Engineer: An arginine stands out on one helix of this site, with the nanobody's CDR3 gathered around it. The target is a DUF904 domain-containing protein from Alcaligenaceae, possibly just one domain of it.

Target sequence: MQDNDYRRLIAQLQEVINDTVKTIDDFEARGMNGELQAEYEQLHAILQKATADQRRYQHALLESVRNQNREGEQGRTDPEI

Starting nanobody: QVQLVESGGGSVQAGGSLRLSCAASGSISGILFIGWYRQAPGKQRELVAAILPLGIIKYADFVKGRFTISRDNAKNTVYLQMNSLKPEDTAVYYCKAEPSRSYPSDDEGDYWGQGTQVTVSS

Structure prediction before any mutation:
């Protein structure tokens, strides 16, 4: 998976996270979390999974960037004789 | 503001099928909940099925897999496919939309359609 794939997935997950938080806030403001308790719990499960997935892709992107920088620094070393 | 228009009601024999449509016009941004309620004579209005954000769908227990709610965003229309209809499904069916309170809007109330009659004969 290339760096731009990771960036795209991270951005898509941010949209899911934002939409889920807004929906949870609306449920709580309207008092719907009691009548629709199962759906409210499903929203929290969606949020937890989206957040965890995003963290994994963020860590993978950081490792990929570190590896590219390390390879670039090695390539800048002048060869001896 | 939102206007909701139901269609597709009618009379069928028990075991038959009907497809209800709810066409929304006007601004539908910020809708938290859109779905179907029904009211039989002498009874309270009750939830049948609803679509919530993030693809979450709620069905009332009495539906028992007989009805399917769906949405066509290009047409701003919500459908209720009703199969295996029973006489006890006889009611006026209403479409409802509940605005999200997180959007900046002056719309504080829920929106209801005028209703469409469904009659199921034994």
């Amino acid at each position: 998976m290339q760096d731009n794939d990771y960036r795209r997935l991270i951005a898509q997950l941010q949209e899911v996270i934002n939409d889920t938080v807004k929906t949870i806030d609306d449920f709580e403001a309207r008092g719907m979390n009691g009548e629709l308790q199962a759906e409210y719990e499903q929203l929290h499960a969606i949020l937890q999974k989206a957040t965890a997935d995003q963290r994994r892709y963020q860590h993978a992107l950081l490792e990929s960037v570190r590896n590219q920088n390390r390879e670039g620094e090695q390539g800048r070393t002048d060869p001896e004789i | 503001q939102v206007q909701l228009v139901e269609s597709g009601g009618g009379s069928v024999q028990a075991g038959g099928s009907l497809r209800l449509s709810c066409a929304a016009s006007g601004s539908i941004s910020g809708i938290l909940f859109i779905g179907w309620y029904r009211q039989a004579p002498g009874k309270q209005r009750e939830l049948v099925a609803a679509i919530l954000p993030l693809g979450i769908i709620k069905y009332a227990d009495f539906v028992k897999g007989r009805f399917t709610i769906s949405r066509d965003n290009a047409k701003n229309t919500v459908y209720l496919q009703m199969n295996s209809l029973k006489p006890e499904d006889t009611a006026v069916y209403y479409c409802k939309a509940e605005p999200s309170r997180s959007y900046p809007s002056d719309d504080e109330g829920d929106y209801w359609g005028q209703g469409t009659q469904v009659t199921v004969s034994s």

How do they meet?

Analyst: Every structure here, and every gain, loss or neutral effect, is computed rather than measured. Numbering runs sequentially along each chain, without an antibody scheme. That arginine is target R30, which forms salt bridges with binder E98 and D110. CDR1 lies against target D26, F27 and M32, while CDR2 reaches from target D19, T20 and T23 across to E39, Q42 and L43 on another helix.

Engineer: The first trial makes P53K and L54E in CDR2. Binder P53 rests on target T23, and L54 on D19 and T20. What happens?

Analyst: The variant ranks worse, with no reliable binding pose. Glutamate may be repelled by target D19, and losing proline may loosen the loop, but the effects cannot be separated.

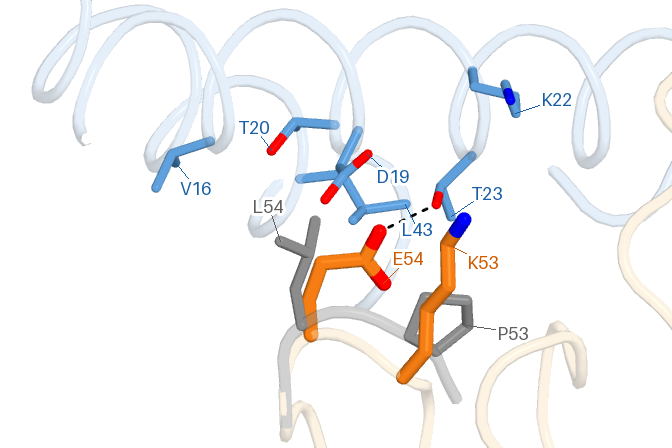
Binder P53K and L54E near target D19, T20 and T23, with old side chains gray, new ones orange and target residues blue. Throughout, dashed lines are the polar contacts of just the one model drawn; the discussion ignores those that don't recur across predictions.

Engineer: What about S100R and D110P in CDR3? Binder S100 hydrogen-bonds to target D26, and D110 pairs with R30.

Analyst: The modelled interface improves, and this becomes the working design. Binder R100 forms salt bridges with target D19 and D26 and hydrogen-bonds to T23, despite the positive K22 nearby. P110 has no stable contact, but binder L32, F33 and L52 gain packing. Together these gains plausibly outweigh the lost bridge.

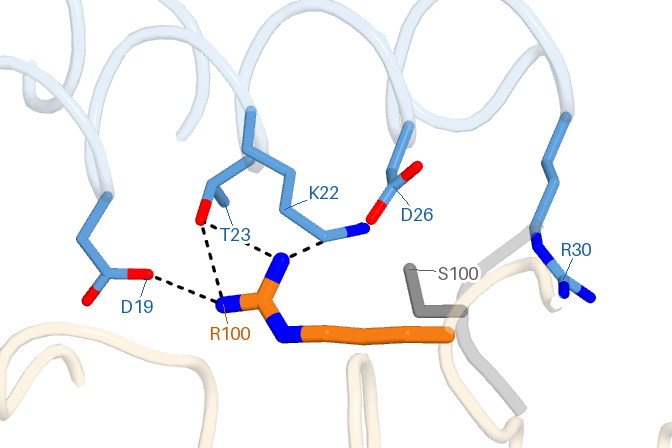
Binder S100R with target D19, K22, T23 and D26.

Engineer: Next come L52E and D106P. Binder L52 sits against target F27, L36 and E39, while D106 has no lasting contact.

Analyst: This ranks far worse, and no pose is dependable. A likely cause is placing a carboxylate against hydrophobic residues and beside another acid, though proline could also distort CDR3.

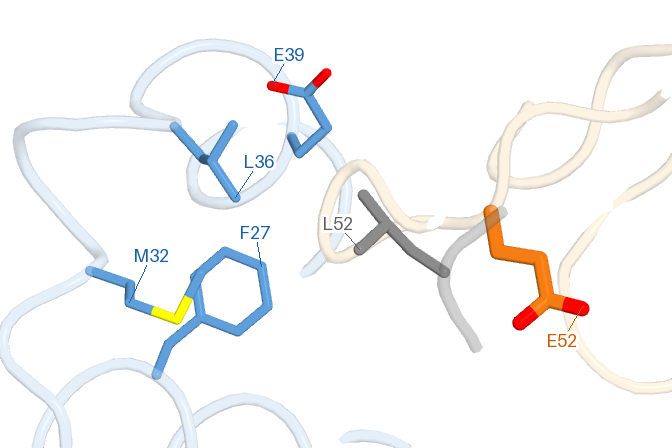
Binder L52E with target F27, L36 and E39.

Engineer: And L54Y with E98D? Binder L54 now touches target T20, and E98 both packs and pairs with R30.

Analyst: The pair underperforms badly in silico. The nanobody adopts a different pose, with Y54 against target I46, K49, A50 and D53, and binder D98 without a steady partner. Perhaps the shorter acid cannot hold the arginine, or tyrosine favors the other patch.

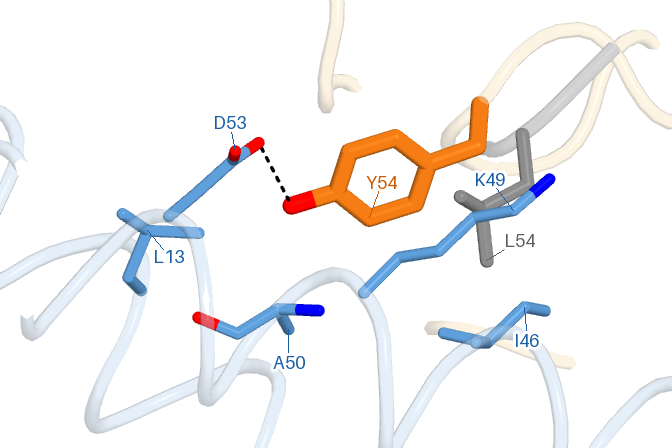
Binder L54Y near target I46, K49, A50 and D53, with the old binder laid onto the new pose.

Engineer: Suppose those same residues, touching target T20 and R30, instead undergo L54F and E98I.

Analyst: That ranks better, and both mutations join the working design. Binder F54 spans the helices, contacting target D19, T20, T23, L43 and I46, while I98 lies against R30 and M32. Binder E108 gains a backbone hydrogen bond to target R30. Binder positions 98 and 100 lose their salt bridges, so broader nonpolar packing seems to more than compensate, although neither mutation can be credited alone.

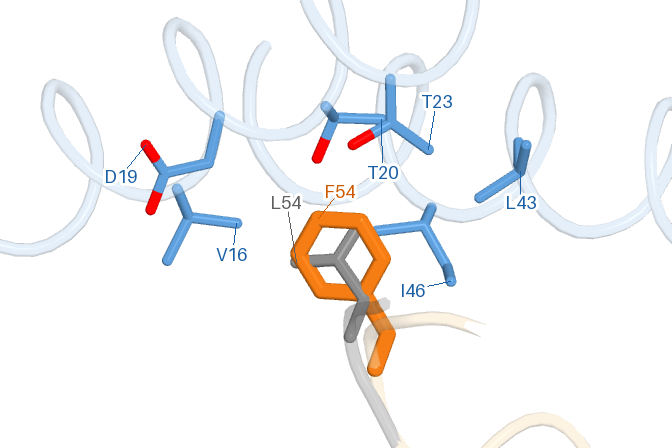
Binder L54F with target D19, T20, T23, L43 and I46.

Engineer: How do F33P and G109N fare? Binder F33 in CDR1 covers target M32 and L36, and G109 only grazes R30.

Analyst: The modelled interface deteriorates sharply. Binder P33 keeps target M32 but loses L36, and N109 has no stable contact. Binder L52 and F54 also lose some packing. Removing the ring probably uncovers the hydrophobic patch, and proline may strain the backbone.

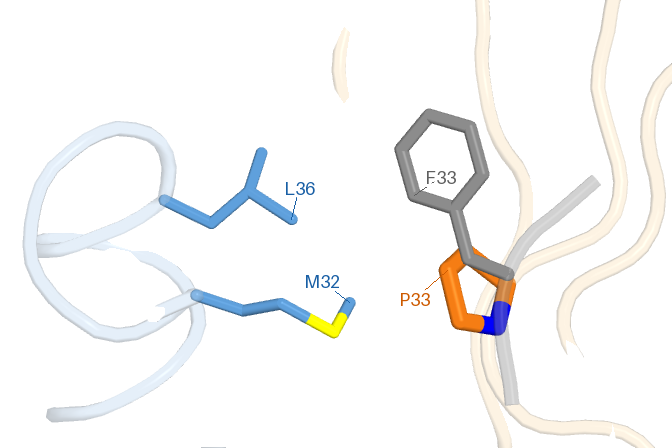
Binder F33P beside target M32 and L36.

Engineer: Take F54H with I98E. Binder F54 spans the target helices, and I98 touches target R30 and M32.

Analyst: The combination is computed to be unfavorable. Binder H54 hydrogen-bonds to target D19 and T20 but gives up T23 and L43. Binder E98 recovers its bridge to target R30 but leaves M32. The new polar bonds apparently do not repay the lost packing, perhaps because polar groups must shed water to form them.

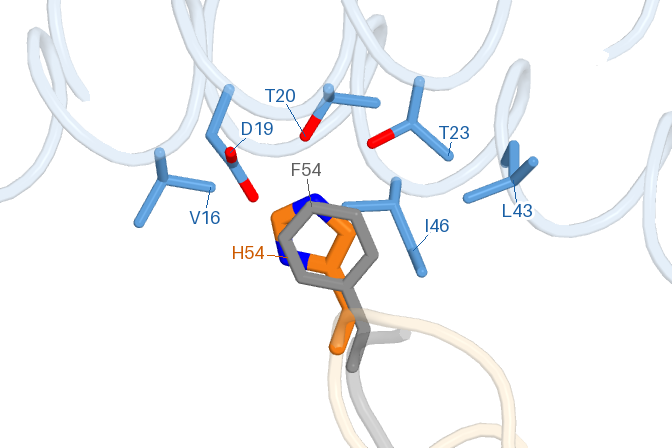
Binder F54H with target D19, T20, L43 and I46.

Engineer: What of K58R and R101Y? Binder K58 lies along target L36 and forms a salt bridge with E39, while R101 rests on D26 and A29.

Analyst: They rank worse. Binder R58 keeps the bridge, but both it and L52 lose target L36. Binder Y101 touches only target D26. Thinner packing may be the cost, even though binder R100 regains a salt bridge.

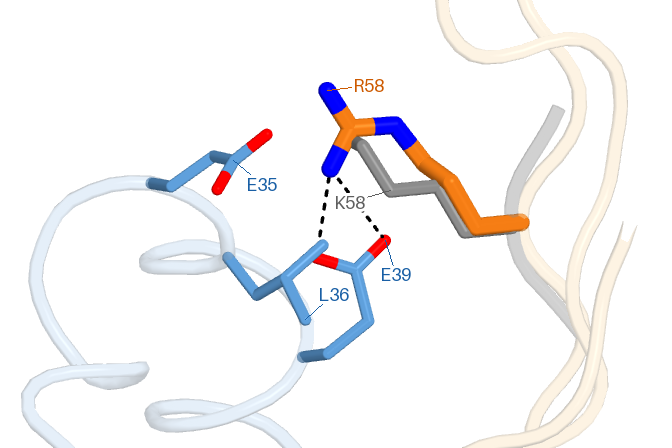
Binder K58R with target E35, L36 and E39.

Engineer: Now F54R and P99E. Binder F54 covers the patch around target T20 and L43, and P99 makes a backbone hydrogen bond to R30.

Analyst: This variant underperforms heavily in silico and cannot be placed with confidence. A charge may suit that partly hydrophobic patch poorly, and replacing proline may relax a useful CDR3 shape.

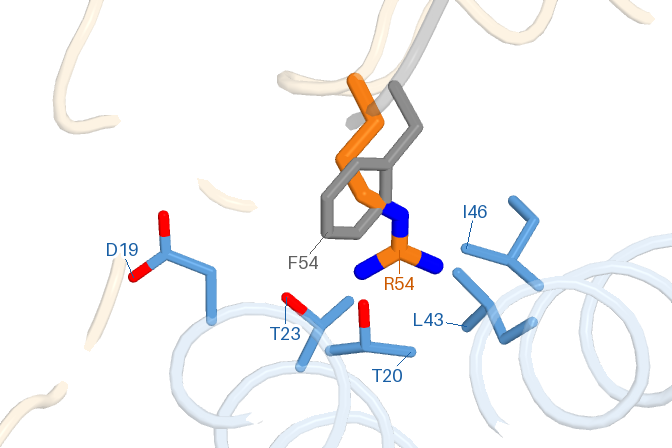
Binder F54R laid onto the earlier pose, near target T20, L43 and I46.

Engineer: What if that phenylalanine gains a hydroxyl, F54Y, alongside G109P at the binder glycine that brushes target R30?

Analyst: The ranking is about level, so the working design stays. Binder Y54 keeps most of the packing and adds hydrogen bonds to target D19, T20 and T23, while P109 has no steady contact. A large aromatic ring appears to be what counts. This also suggests that the earlier L54Y result depends on its partner, E98D.

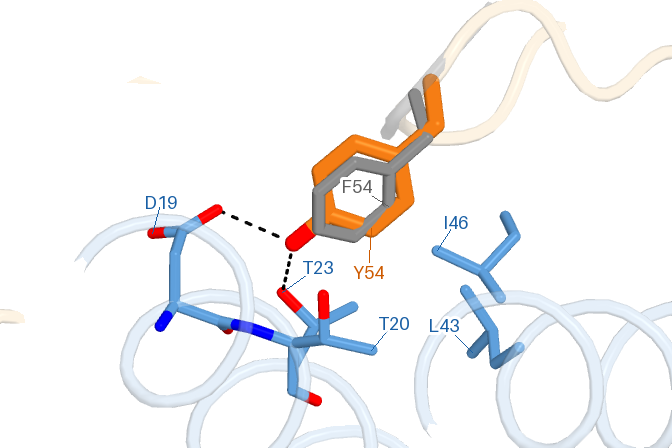
Binder F54Y with target D19, T20, T23, L43 and I46.

Engineer: Consider K58L and D107T. Binder K58 engages target L36 and E39, and D107 leans on R30.

Analyst: They are computed to be strongly unfavorable, leaving no trustworthy pose. Leucine cannot form the bridge to target E39, which is a plausible cause, but D107T may contribute.

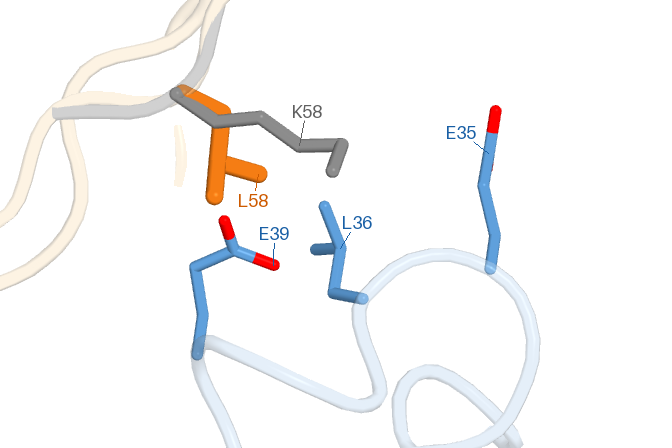
Binder K58L laid onto the earlier pose, near target E35, L36 and E39.

Engineer: And F33N with I56Y? Binder F33 contacts target M32 and L36, and I56 nestles among E39, Q42 and L43.

Analyst: That ranks far worse, and the prediction settles on no clear pose. Asparagine would provide less hydrophobic cover, and tyrosine may be too bulky for the isoleucine's place. Either could be responsible.

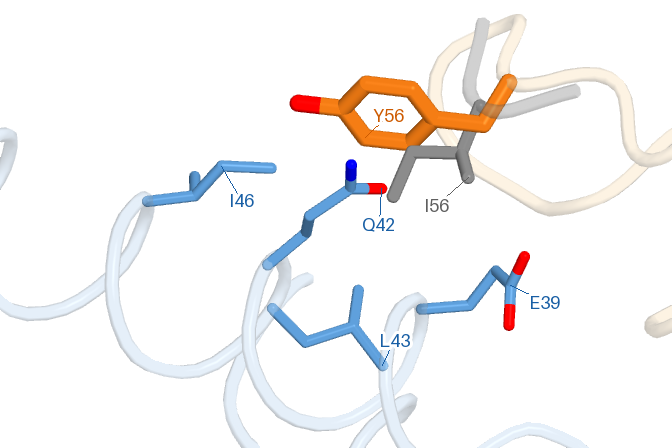
Binder I56Y with target E39, Q42 and L43.

Engineer: Then R101N and D107N, where binder R101 touches target D26 and A29, and D107 touches R30?

Analyst: The computed effect is neutral, and neither is kept. Binder N101 hydrogen-bonds to target D26 and R30, with a backbone hydrogen bond to K22. Binder N107 still rests on target R30. Neither original charge seems essential.

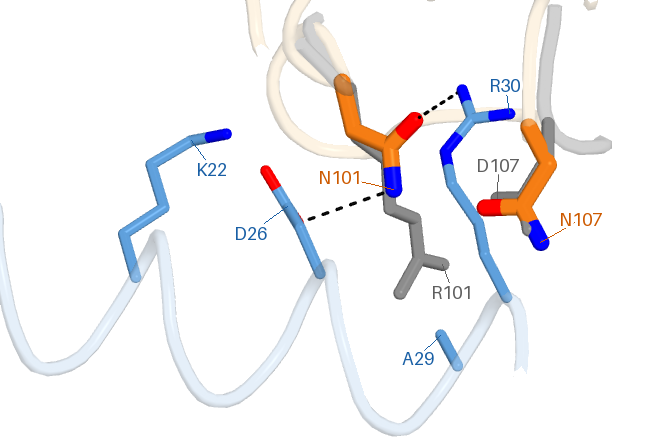
Binder R101N and D107N with target K22, D26, A29 and R30.

Engineer: How about P104S and D107A? Binder P104 has no regular partner, and D107 lies against target R30.

Analyst: The design ranks about the same, so these are not carried forward. Binder S104 also lacks a steady contact, and A107 only skims target R30. Both side chains look peripheral, which points toward K58L as the likelier problem in its pairing with D107T.

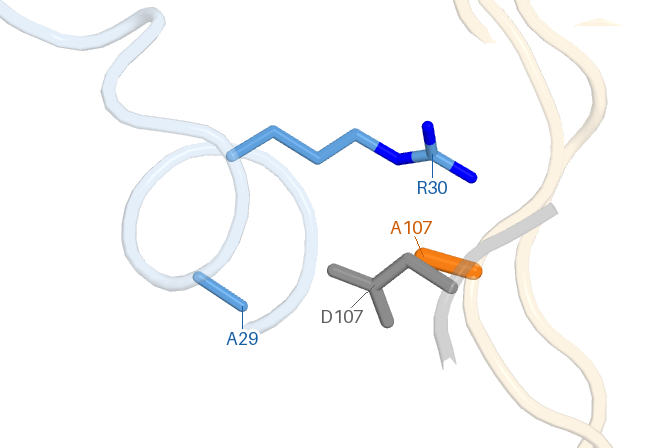
Binder D107A beside target A29 and R30.

Engineer: What follows from I56P and P99V? Binder I56 meets target E39, Q42 and L43, and P99 has its backbone bond to R30.

Analyst: The modelled interface deteriorates greatly, with no credible pose. Proline restricts the backbone, so adding one to CDR2 and removing one from CDR3 could reshape both loops.

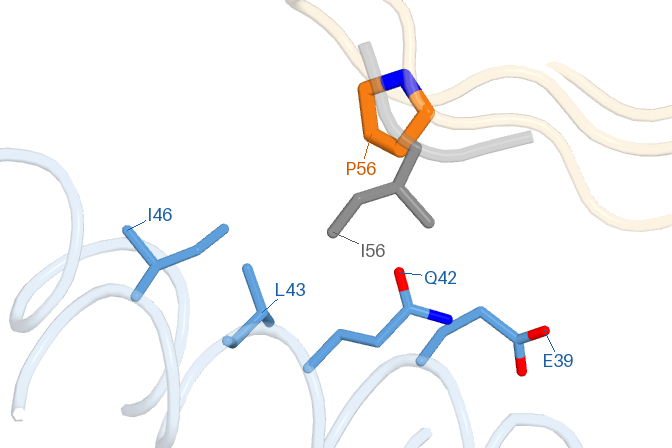
Binder I56P laid onto the earlier pose, near target E39, Q42 and L43.

Engineer: And I56L with R101Y? The binder isoleucine has those same contacts, and R101 sits on target D26 and A29.

Analyst: It ranks far worse and yields no reliable pose, so contacts cannot explain it. R101Y with K58R is less damaging, which hints that the branching of isoleucine matters, but I56L is never tested alone.

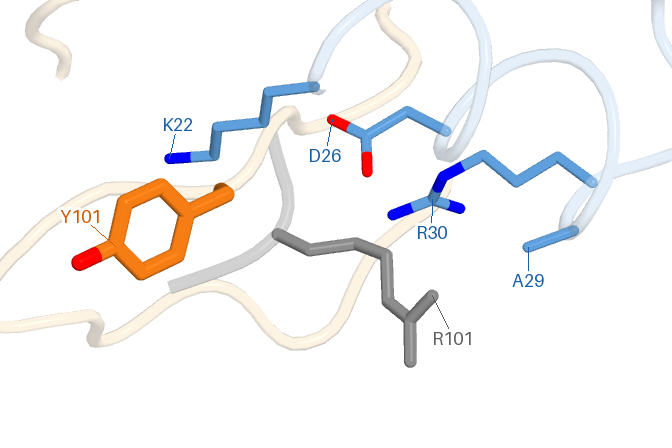
Binder R101Y laid onto the earlier pose, near target D26, A29 and R30.

Engineer: Which design comes out best overall?

Analyst: The one carrying L54F, E98I, S100R and D110P. It far outperforms the start in silico, and its interface is predicted with confidence.

Final sequence: QVQLVESGGGSVQAGGSLRLSCAASGSISGILFIGWYRQAPGKQRELVAAILPFGIIKYADFVKGRFTISRDNAKNTVYLQMNSLKPEDTAVYYCKAIPRRSYPSDDEGPYWGQGTQVTVSS

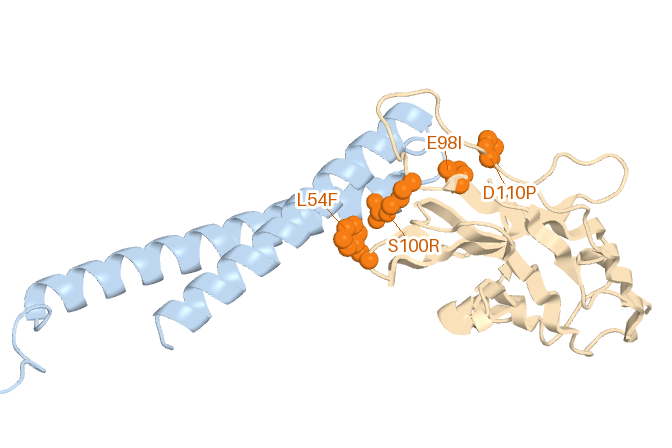
The whole final complex, with the target pale blue, the binder pale orange and side chains that differ from the start as orange spheres.

Engineer: So what does this target want from a binder?

Analyst: The mutations all come in pairs, so single-position preferences are inferences. The predictions favor a hydrophobic center: binder L32, F33 and L52 over target F27, M32 and L36, isoleucine at binder position 56 against target E39, Q42 and L43, and phenylalanine or tyrosine at binder position 54 between the helices.

Around target R30, they favor packing from binder I98 over an acidic partner, with P99 retained for its backbone hydrogen bond. At the edges, they favor binder K58 paired with target E39, and binder R100 reaching target T23, accompanied by D110P. Binder positions 104 and 107 appear tolerant, and 101 accepts asparagine.

The predictions disfavor charges at binder positions 52 to 54, loss of the ring at 33, tyrosine at 101, and the replacements tried at 56, 58 and 99, including ones as conservative as I56L and K58R.